# Side-chain replacements in an antibody Fv designed against a carboxymuconolactone decarboxylase family protein

The target is a carboxymuconolactone decarboxylase family protein with the sequence: MSRLSGRGAGNRSVAWSYGDLYVRPELARRDRELMCLGVLTALGDTGAQLEVHVNGALNAGLTPSEIVEALLQAVVYCGVPRAVNATLVAKKVFAERNLLPVRPTPAG

The starting Fv, numbered sequentially along each chain, is: VH: QVQLVQSGAEVKKPGASVKVSCKASGYIFTWYSMHWVRQAPGQGLEWMGRILPGTDNTKYAPRLQDRVTMTRDTSTSTVYMELSSLRSEDTAVYYCARATALDDDYWGQGTTVTVSS VL: DVVMTQSPLSLPVTLGQPASISCKSSQSLDDFNGDFFFNWFQQRPGQSPRRLIYEQSKRASGVPDRFSGSGSGTDFTLKISRVEAEDVGVYYCMQWYGSTYTFGQGTRLEIK

The predicted pose of the binder on its target:
């Protein structure tokens, strides 16, 4: 009397996408989030997914400055408009976390 | 619906500590800052500090930084504010708030802390 | 730290008349992108505070259009075009630039 027959395949997909993939040791979580941000920026029309992964990047220990730099790096291949759109999503997330304004890392 | 539910009223003696809880529901706990604001009777609002539940980072008001500690438990979506070395001037209503710079803000119901001998 | 100074601290107003509250900060609250790190809050008697205006001039959800905010740099103004009985309460400006938030002293609005 379980709905698991239809959900078994779905559960494996979800576990692979989020749980199983992110615990693999070959690439750290923070680096996986940077890769996701780059891909989502280049795809465009990905504001909801960008919000998830900007939050994931912050929770993985990336700074707002590092996130902005990653989005700017994407300009090389995806152009200014997509990078700006991604930065606006990041700005919203930073505002909700009391992380604005974004400041350069201070010289030690 | 976003909801912030605080622990109940406290009566404390000078020199003691108080720990107030704020349980969040209805949103992704680790995506937003949580702030603590207090208001002494007949007085204005005083920002005490905030915690980032996703990273456990804190910032405190300079006047209180030696006495205030904010923590969180992501498994229960709860933040805590502890104020030590209580004085009569700490008598106030203590609010938790998800009060970002943006459109939405949500406030707890407030927790009255009374410091008296 | 940033000091927020409100005036007046007490504001008796005749019902239906306009009201204006000033707030001055000890440092500029806008950045090079045109963003403003400045909010207005309202606290009705016996209630928790609520945000009225964010980013200096944007009305929060559910806030009537008789409330408006303006200003830049260090000088900010909240206006109520026609004061209604439900507007009684204390109004606070707040800055959130940098590492700490600070509130103004509050302006108590009363119907005379």

All structures and binding outcomes described here are computed rather than measured.

## Heavy S33R

Given heavy S33R, the variant is expected to fall far short of the starting design in binding the target. Heavy Ser33, in CDR-H1, hydrogen bonds to the backbone of target Glu96 through both its backbone and its hydroxyl, and rests against target Arg97. With arginine, no reliable binding mode emerges. A long, charged side chain probably cannot fit where the two backbones approach so closely.

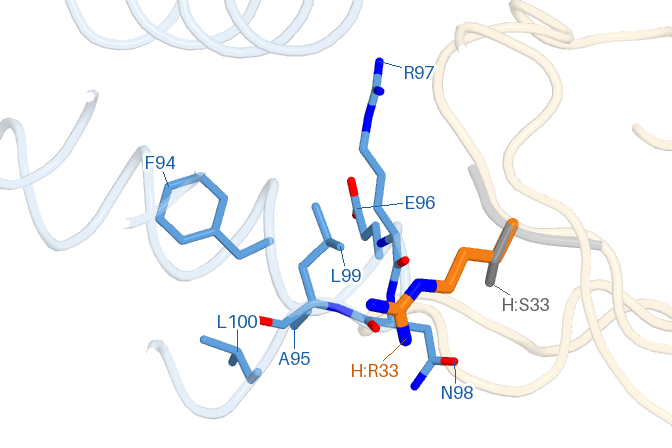
Heavy S33R overlaid on the earlier design's pose, with the old side chain in gray, the new one in orange and target residues Phe94 to Leu100 in blue. Here and below, any dashes link polar atoms that lie close in one sampled model; the discussion ignores those that don't recur across predictions.

## Heavy Y32K

Carrying heavy Y32K, the binder is predicted to bind like the current lead, still the starting design. Heavy Tyr32 lies against target Glu96, and lysine keeps this contact while adding a salt bridge. The cost of desolvating the charges may offset their attraction. Tyrosine is retained.

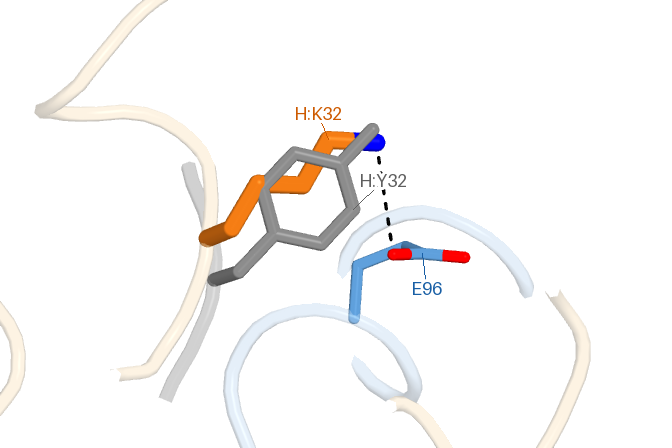
Heavy Y32K beside target Glu96.

## Heavy Y32F

Adding heavy Y32F should leave binding about the same. Phenylalanine meets target Glu96 as tyrosine does, which suggests that the hydroxyl contributes little. The replacement is not adopted.

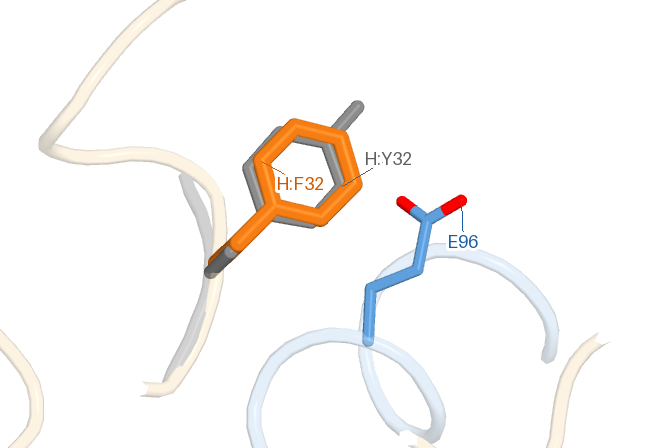
Heavy Y32F beside target Glu96.

## Heavy W31F and light Y97I

For heavy W31F with light Y97I, the prediction is a large reduction in binding. In the current lead, heavy Trp31 covers target Glu51, Val52 and Asn55, while light Tyr97 in CDR-L3 contacts target Pro101. The variant cannot be placed on the target with confidence. Both replacements shrink a broad aromatic surface, and either could be responsible.

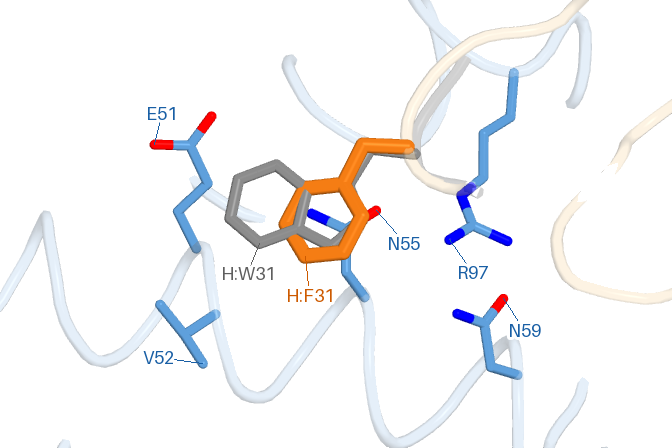
Heavy W31F overlaid on the earlier design's pose, with target Glu51, Val52, Asn55, Asn59 and Arg97.

## Heavy D103K and light F37Y

The variant combining heavy D103K and light F37Y has higher predicted affinity than the current lead. The contacts do not explain the gain: heavy position 103 in CDR-H3 has no persistent target contact before or after, and either ring at light position 37 in CDR-L1 sits against target Leu100 and Pro101. The charge reversal might act through loop conformation or longer-range electrostatics, but its effect is not isolated. Both replacements are carried forward.

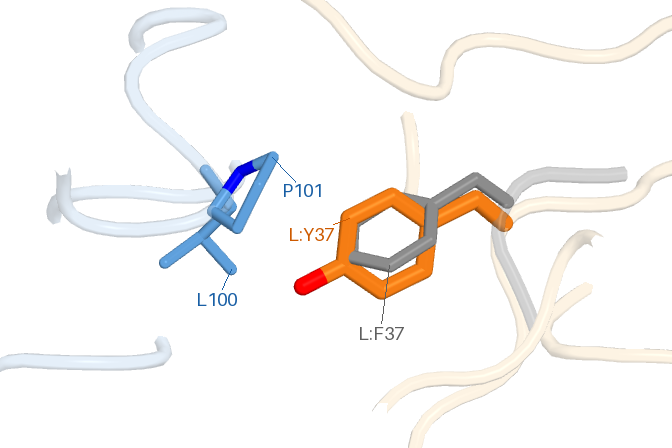
Light F37Y with target Leu100 and Pro101.

## Heavy T100G and heavy L102Y

Given heavy T100G and L102Y, both in CDR-H3, the variant is expected to surpass the current lead in binding. Heavy Thr100 only grazes target Glu96, and glycine stays similarly peripheral to target Ala95 and Glu96. Heavy Tyr102 keeps the leucine's contacts with target Lys92 and Glu96 but not Ala95. Elsewhere, light Ser99 gains a hydrogen bond to the backbone of target Asn98.

Glycine may let the loop settle differently, and tyrosine may suit the long, charged target side chains by offering a flat face with a polar edge. The pair joins the current lead, with the individual contributions unresolved.

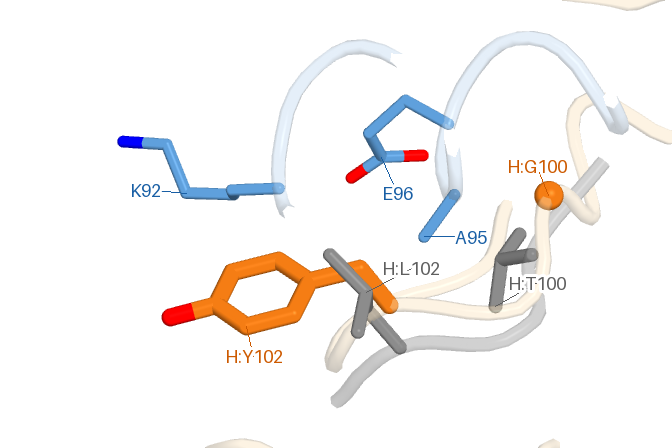
Heavy T100G and L102Y with target Lys92, Ala95 and Glu96.

## Heavy T55N

Adding heavy T55N should make binding weaker. Heavy Thr55 in CDR-H2 makes glancing contact with target Leu58, Asn59 and Arg97, whereas asparagine brushes only Leu58. The branched threonine may fit this edge better, although such marginal contacts offer only a partial explanation. Threonine stays.

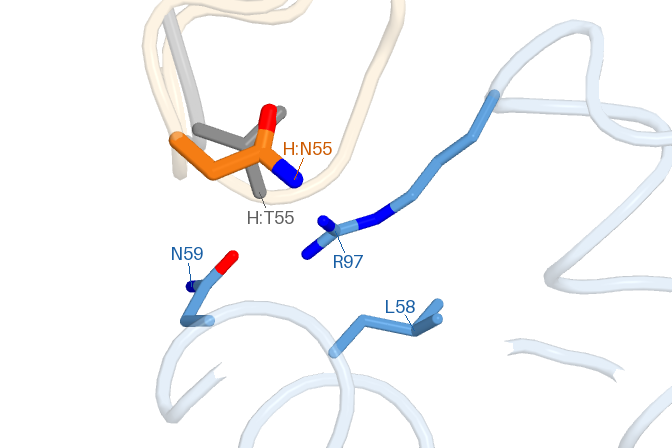
Heavy T55N with target Leu58, Asn59 and Arg97.

## Heavy L52D

For heavy L52D, the prediction is enhanced binding. Heavy Leu52 in CDR-H2 lies against target Arg97 and Leu99, and aspartate exchanges this packing for a salt bridge with Arg97.

The surrounding hydrogen bonds also rearrange. Heavy Ser33 and His35 now bond to target Asn98 in place of heavy Arg50, the heavy Thr30 backbone gains a bond to target Asn59, and heavy Trp31 loses its backbone bond to target Arg97. Pairing the arginine with a compact carboxylate plausibly drives the improvement, and the replacement is carried forward.

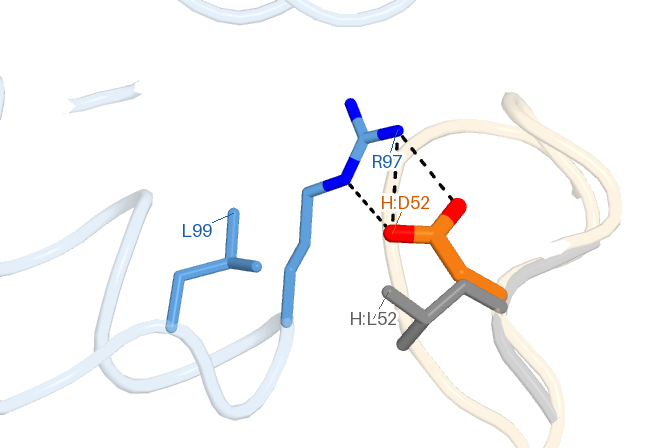
Heavy L52D with target Arg97 and Leu99.

## Light Y37I

The light Y37I variant has a predicted affinity similar to that of the current lead. Light Tyr37 contacts target Pro101, while isoleucine has no lasting target contact. Heavy Arg50 meanwhile gains packing against target Asn98. The contact between ring and proline appears dispensable or readily compensated, but the current lead keeps tyrosine.

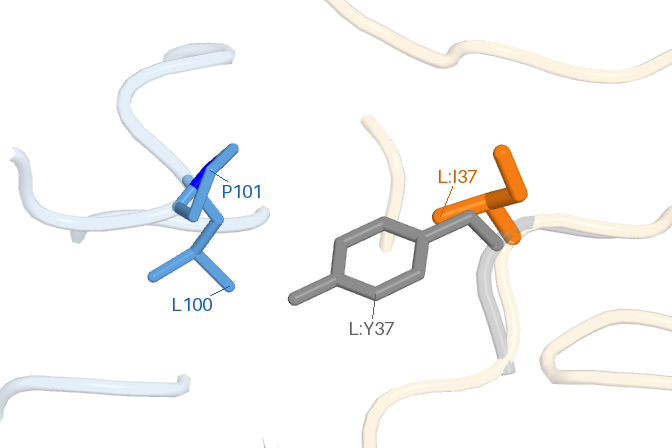
Light Y37I with target Leu100 and Pro101.

## Heavy Y32D and light S99E

Given heavy Y32D and light S99E, the variant is expected to bind far less well than the current lead. Heavy Asp32 puts a negative charge near target Glu96, where the ring previously rested. The hydrogen bond from the heavy Ser33 hydroxyl to the Glu96 backbone disappears, as does the backbone pairing of heavy Ala101 with target Ala95, although other bonds form.

Light position 99 has no stable target contact in either design. Repulsion at heavy position 32 is thus the likelier cause, but a role for the light replacement cannot be excluded. Neither is kept.

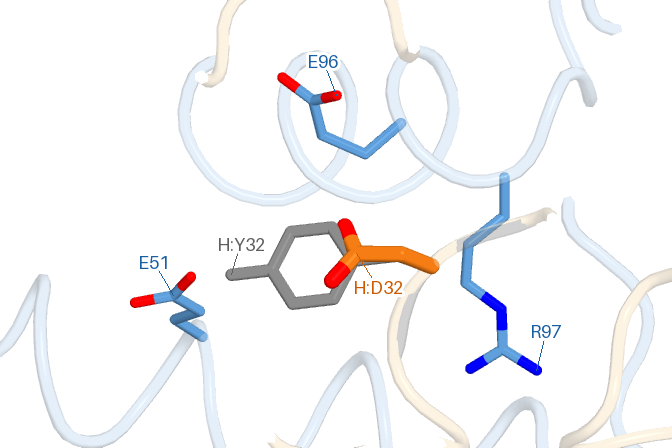
Heavy Y32D with target Glu51, Glu96 and Arg97.

## Heavy Y32E and heavy S33I

Carrying heavy Y32E and S33I, the binder is predicted to bind far worse than the current lead. Heavy Glu32 again brings like charge close to target Glu96. Heavy Ile33 leans on target Arg97 and Asn98 but makes none of the serine's hydrogen bonds to Glu96 and Asn98, and heavy His35 also loses its bond to Asn98. Repulsion and the disrupted polar network may both contribute.

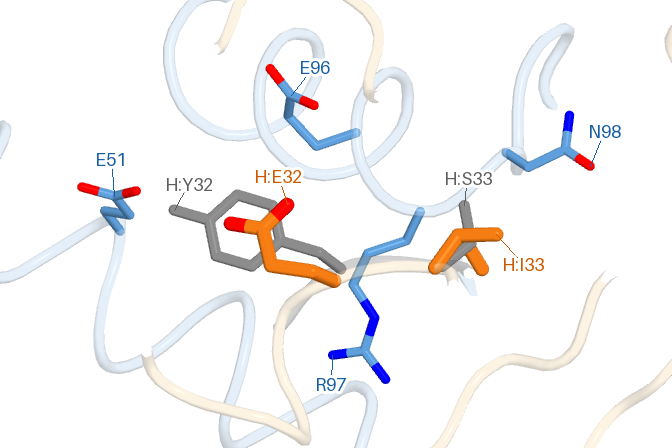
Heavy Y32E and S33I with target Glu51, Glu96, Arg97 and Asn98.

## Heavy S33H and heavy G100K

Adding heavy S33H and G100K should make binding much weaker. In the current lead, heavy Ser33 engages target Glu96 through Asn98, and heavy Gly100 skims target Ala95, Glu96 and Asn98. The variant yields no dependable bound structure, so its contacts are unknown. Two larger side chains facing the same short segment may crowd it.

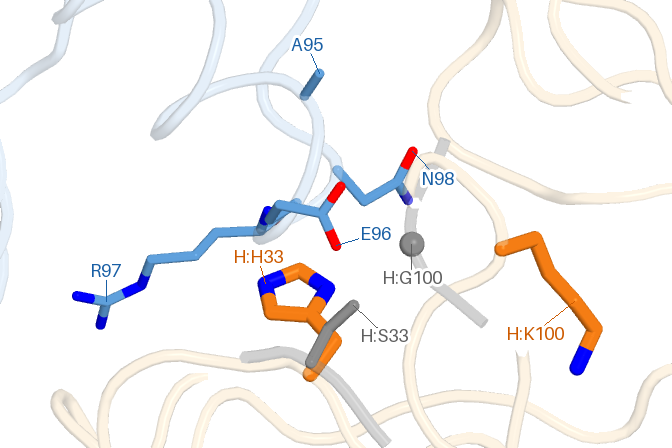
Heavy S33H and G100K with target Ala95, Glu96, Arg97 and Asn98.

## Heavy S33Y and heavy G54S

For heavy S33Y with G54S, the prediction is sharply reduced binding. A bulky ring replaces the hydrogen-bonding heavy Ser33, and a side chain appears at heavy Gly54, which lies just within reach of target Asn59 and Arg97. The bound arrangement is again uncertain. The result fits a lack of space at heavy position 33, though the second replacement may add to the loss.

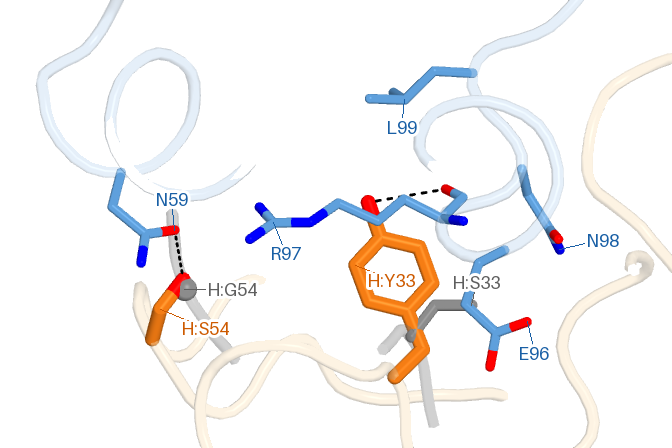
Heavy S33Y and G54S with target Asn59 and Glu96 to Leu99.

## Heavy G54A and light Y37I

The variant with heavy G54A and light Y37I has lower predicted affinity than the current lead. Light Ile37 again gives up contact with target Pro101. Because that replacement alone is about neutral in the same background, the loss points to heavy G54A.

Like glycine, heavy Ala54 scarcely meets target Asn59 and Arg97, but heavy Thr30 loses its hydrogen bonds to both. The added methyl group may shift CDR-H2 and disturb the neighbouring CDR-H1. The current lead is unchanged.

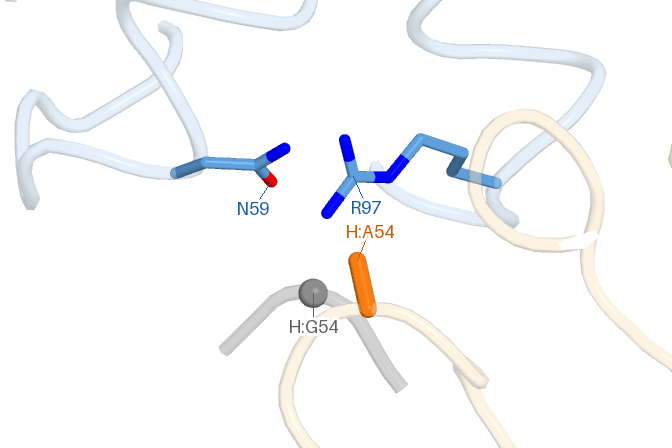
Heavy G54A with target Asn59 and Arg97.

## Heavy S33L and light Y37F

Given heavy S33L and the reversion light Y37F, the variant is expected to fall short of the current lead in binding. Heavy Leu33 contacts target Arg97 and Asn98 without the serine's hydrogen bonds, and the bonds from heavy His35 to target Asn98 and from heavy Ala101 to target Ala95 are also lost. Light Phe37 no longer holds contact with target Pro101. Since light position 37 tolerates isoleucine, the leucine is the more probable cause, though it is not tested alone.

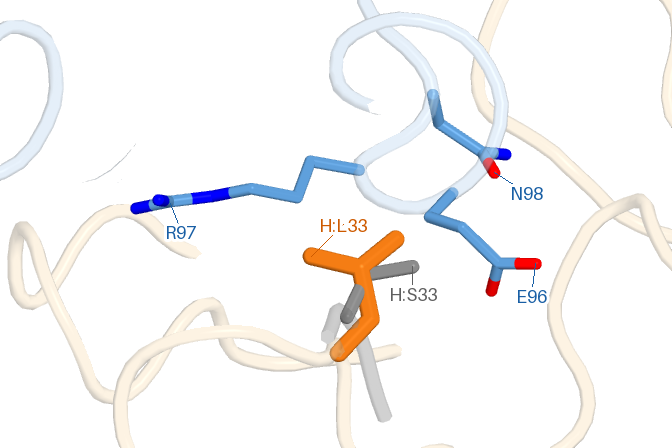
Heavy S33L with target Glu96, Arg97 and Asn98.

## Heavy Y32T and light G98F

Carrying heavy Y32T and light G98F, the binder is predicted to bind worse than the current lead. Heavy Thr32 trades ring packing against target Glu96 for a hydrogen bond to its backbone. Light Gly98 in CDR-L3 just reaches target Arg103, whereas phenylalanine finds no consistent partner.

Heavy Tyr102 also loses contact with target Glu96 while gaining Ala95, and heavy Thr30 loses a hydrogen bond to target Asn59. Reduced packing around Glu96 may explain the decline, but the two replacements cannot be separated. Neither is adopted.

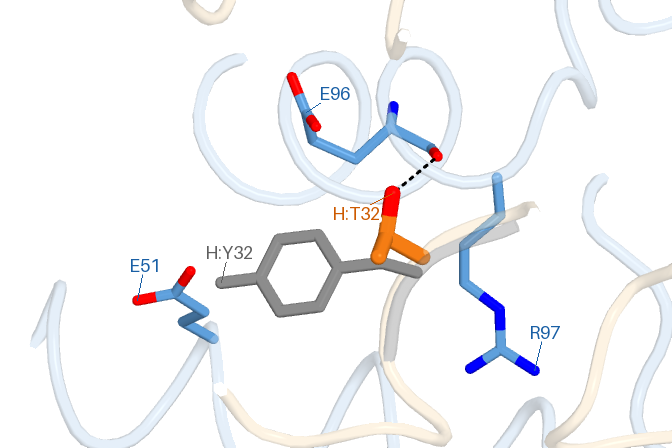
Heavy Y32T with target Glu51, Glu96 and Arg97.

## Heavy L52D, T100G, L102Y and D103K with light F37Y

The best design overall carries these five replacements. It is predicted to bind far better than the starting Fv, and its interface is modelled with confidence.

Its sequence is: VH: QVQLVQSGAEVKKPGASVKVSCKASGYIFTWYSMHWVRQAPGQGLEWMGRIDPGTDNTKYAPRLQDRVTMTRDTSTSTVYMELSSLRSEDTAVYYCARAGAYKDDYWGQGTTVTVSS VL: DVVMTQSPLSLPVTLGQPASISCKSSQSLDDFNGDFYFNWFQQRPGQSPRRLIYEQSKRASGVPDRFSGSGSGTDFTLKISRVEAEDVGVYYCMQWYGSTYTFGQGTRLEIK

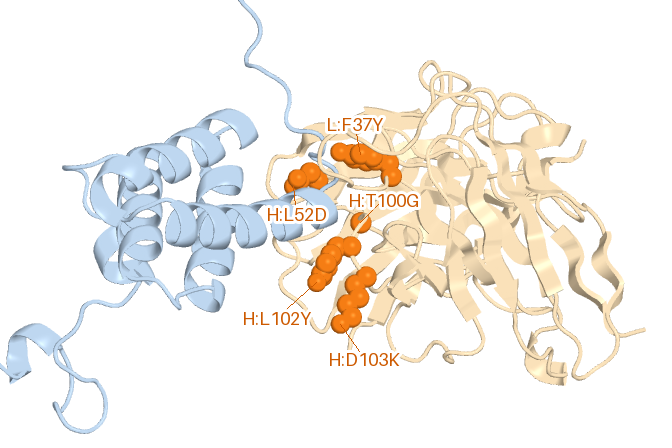
The whole final complex, with the target in pale blue, the binder in pale orange and the side chains that differ from the start as orange spheres.

The predictions favor an interface centred on hydrogen bonds to target Ala95 through Asn98. Heavy position 33 is best served by the small, polar serine, which bonds to the target Glu96 backbone and joins heavy His35 and light Tyr101 in holding target Asn98. At heavy position 52, aspartate paired with target Arg97 is preferred to leucine, the only gain traced to a single replacement. Heavy Thr30 adds bonds to target Asn59 and Arg97, and heavy Ala101 pairs its backbone with that of target Ala95.

Aromatic side chains surround this core. Heavy Trp31 covers target Glu51, Val52 and Asn55, and light Trp96 meets target Leu100. Heavy Tyr102, favored jointly with heavy Gly100, lies against target Lys92 and Glu96. Heavy position 32 accepts tyrosine, phenylalanine or lysine, each able to pack against target Glu96. Light Asp35 supplies a salt bridge to target Lys91 but is never varied, while light position 37 appears comparatively permissive.

The predictions disfavor larger side chains at heavy position 33, acidic ones at heavy position 32, replacement of heavy Gly54 and asparagine at heavy position 55, although much of this evidence comes from paired replacements. Overall, they favor complementing the target's charges while keeping residues small where the backbones meet.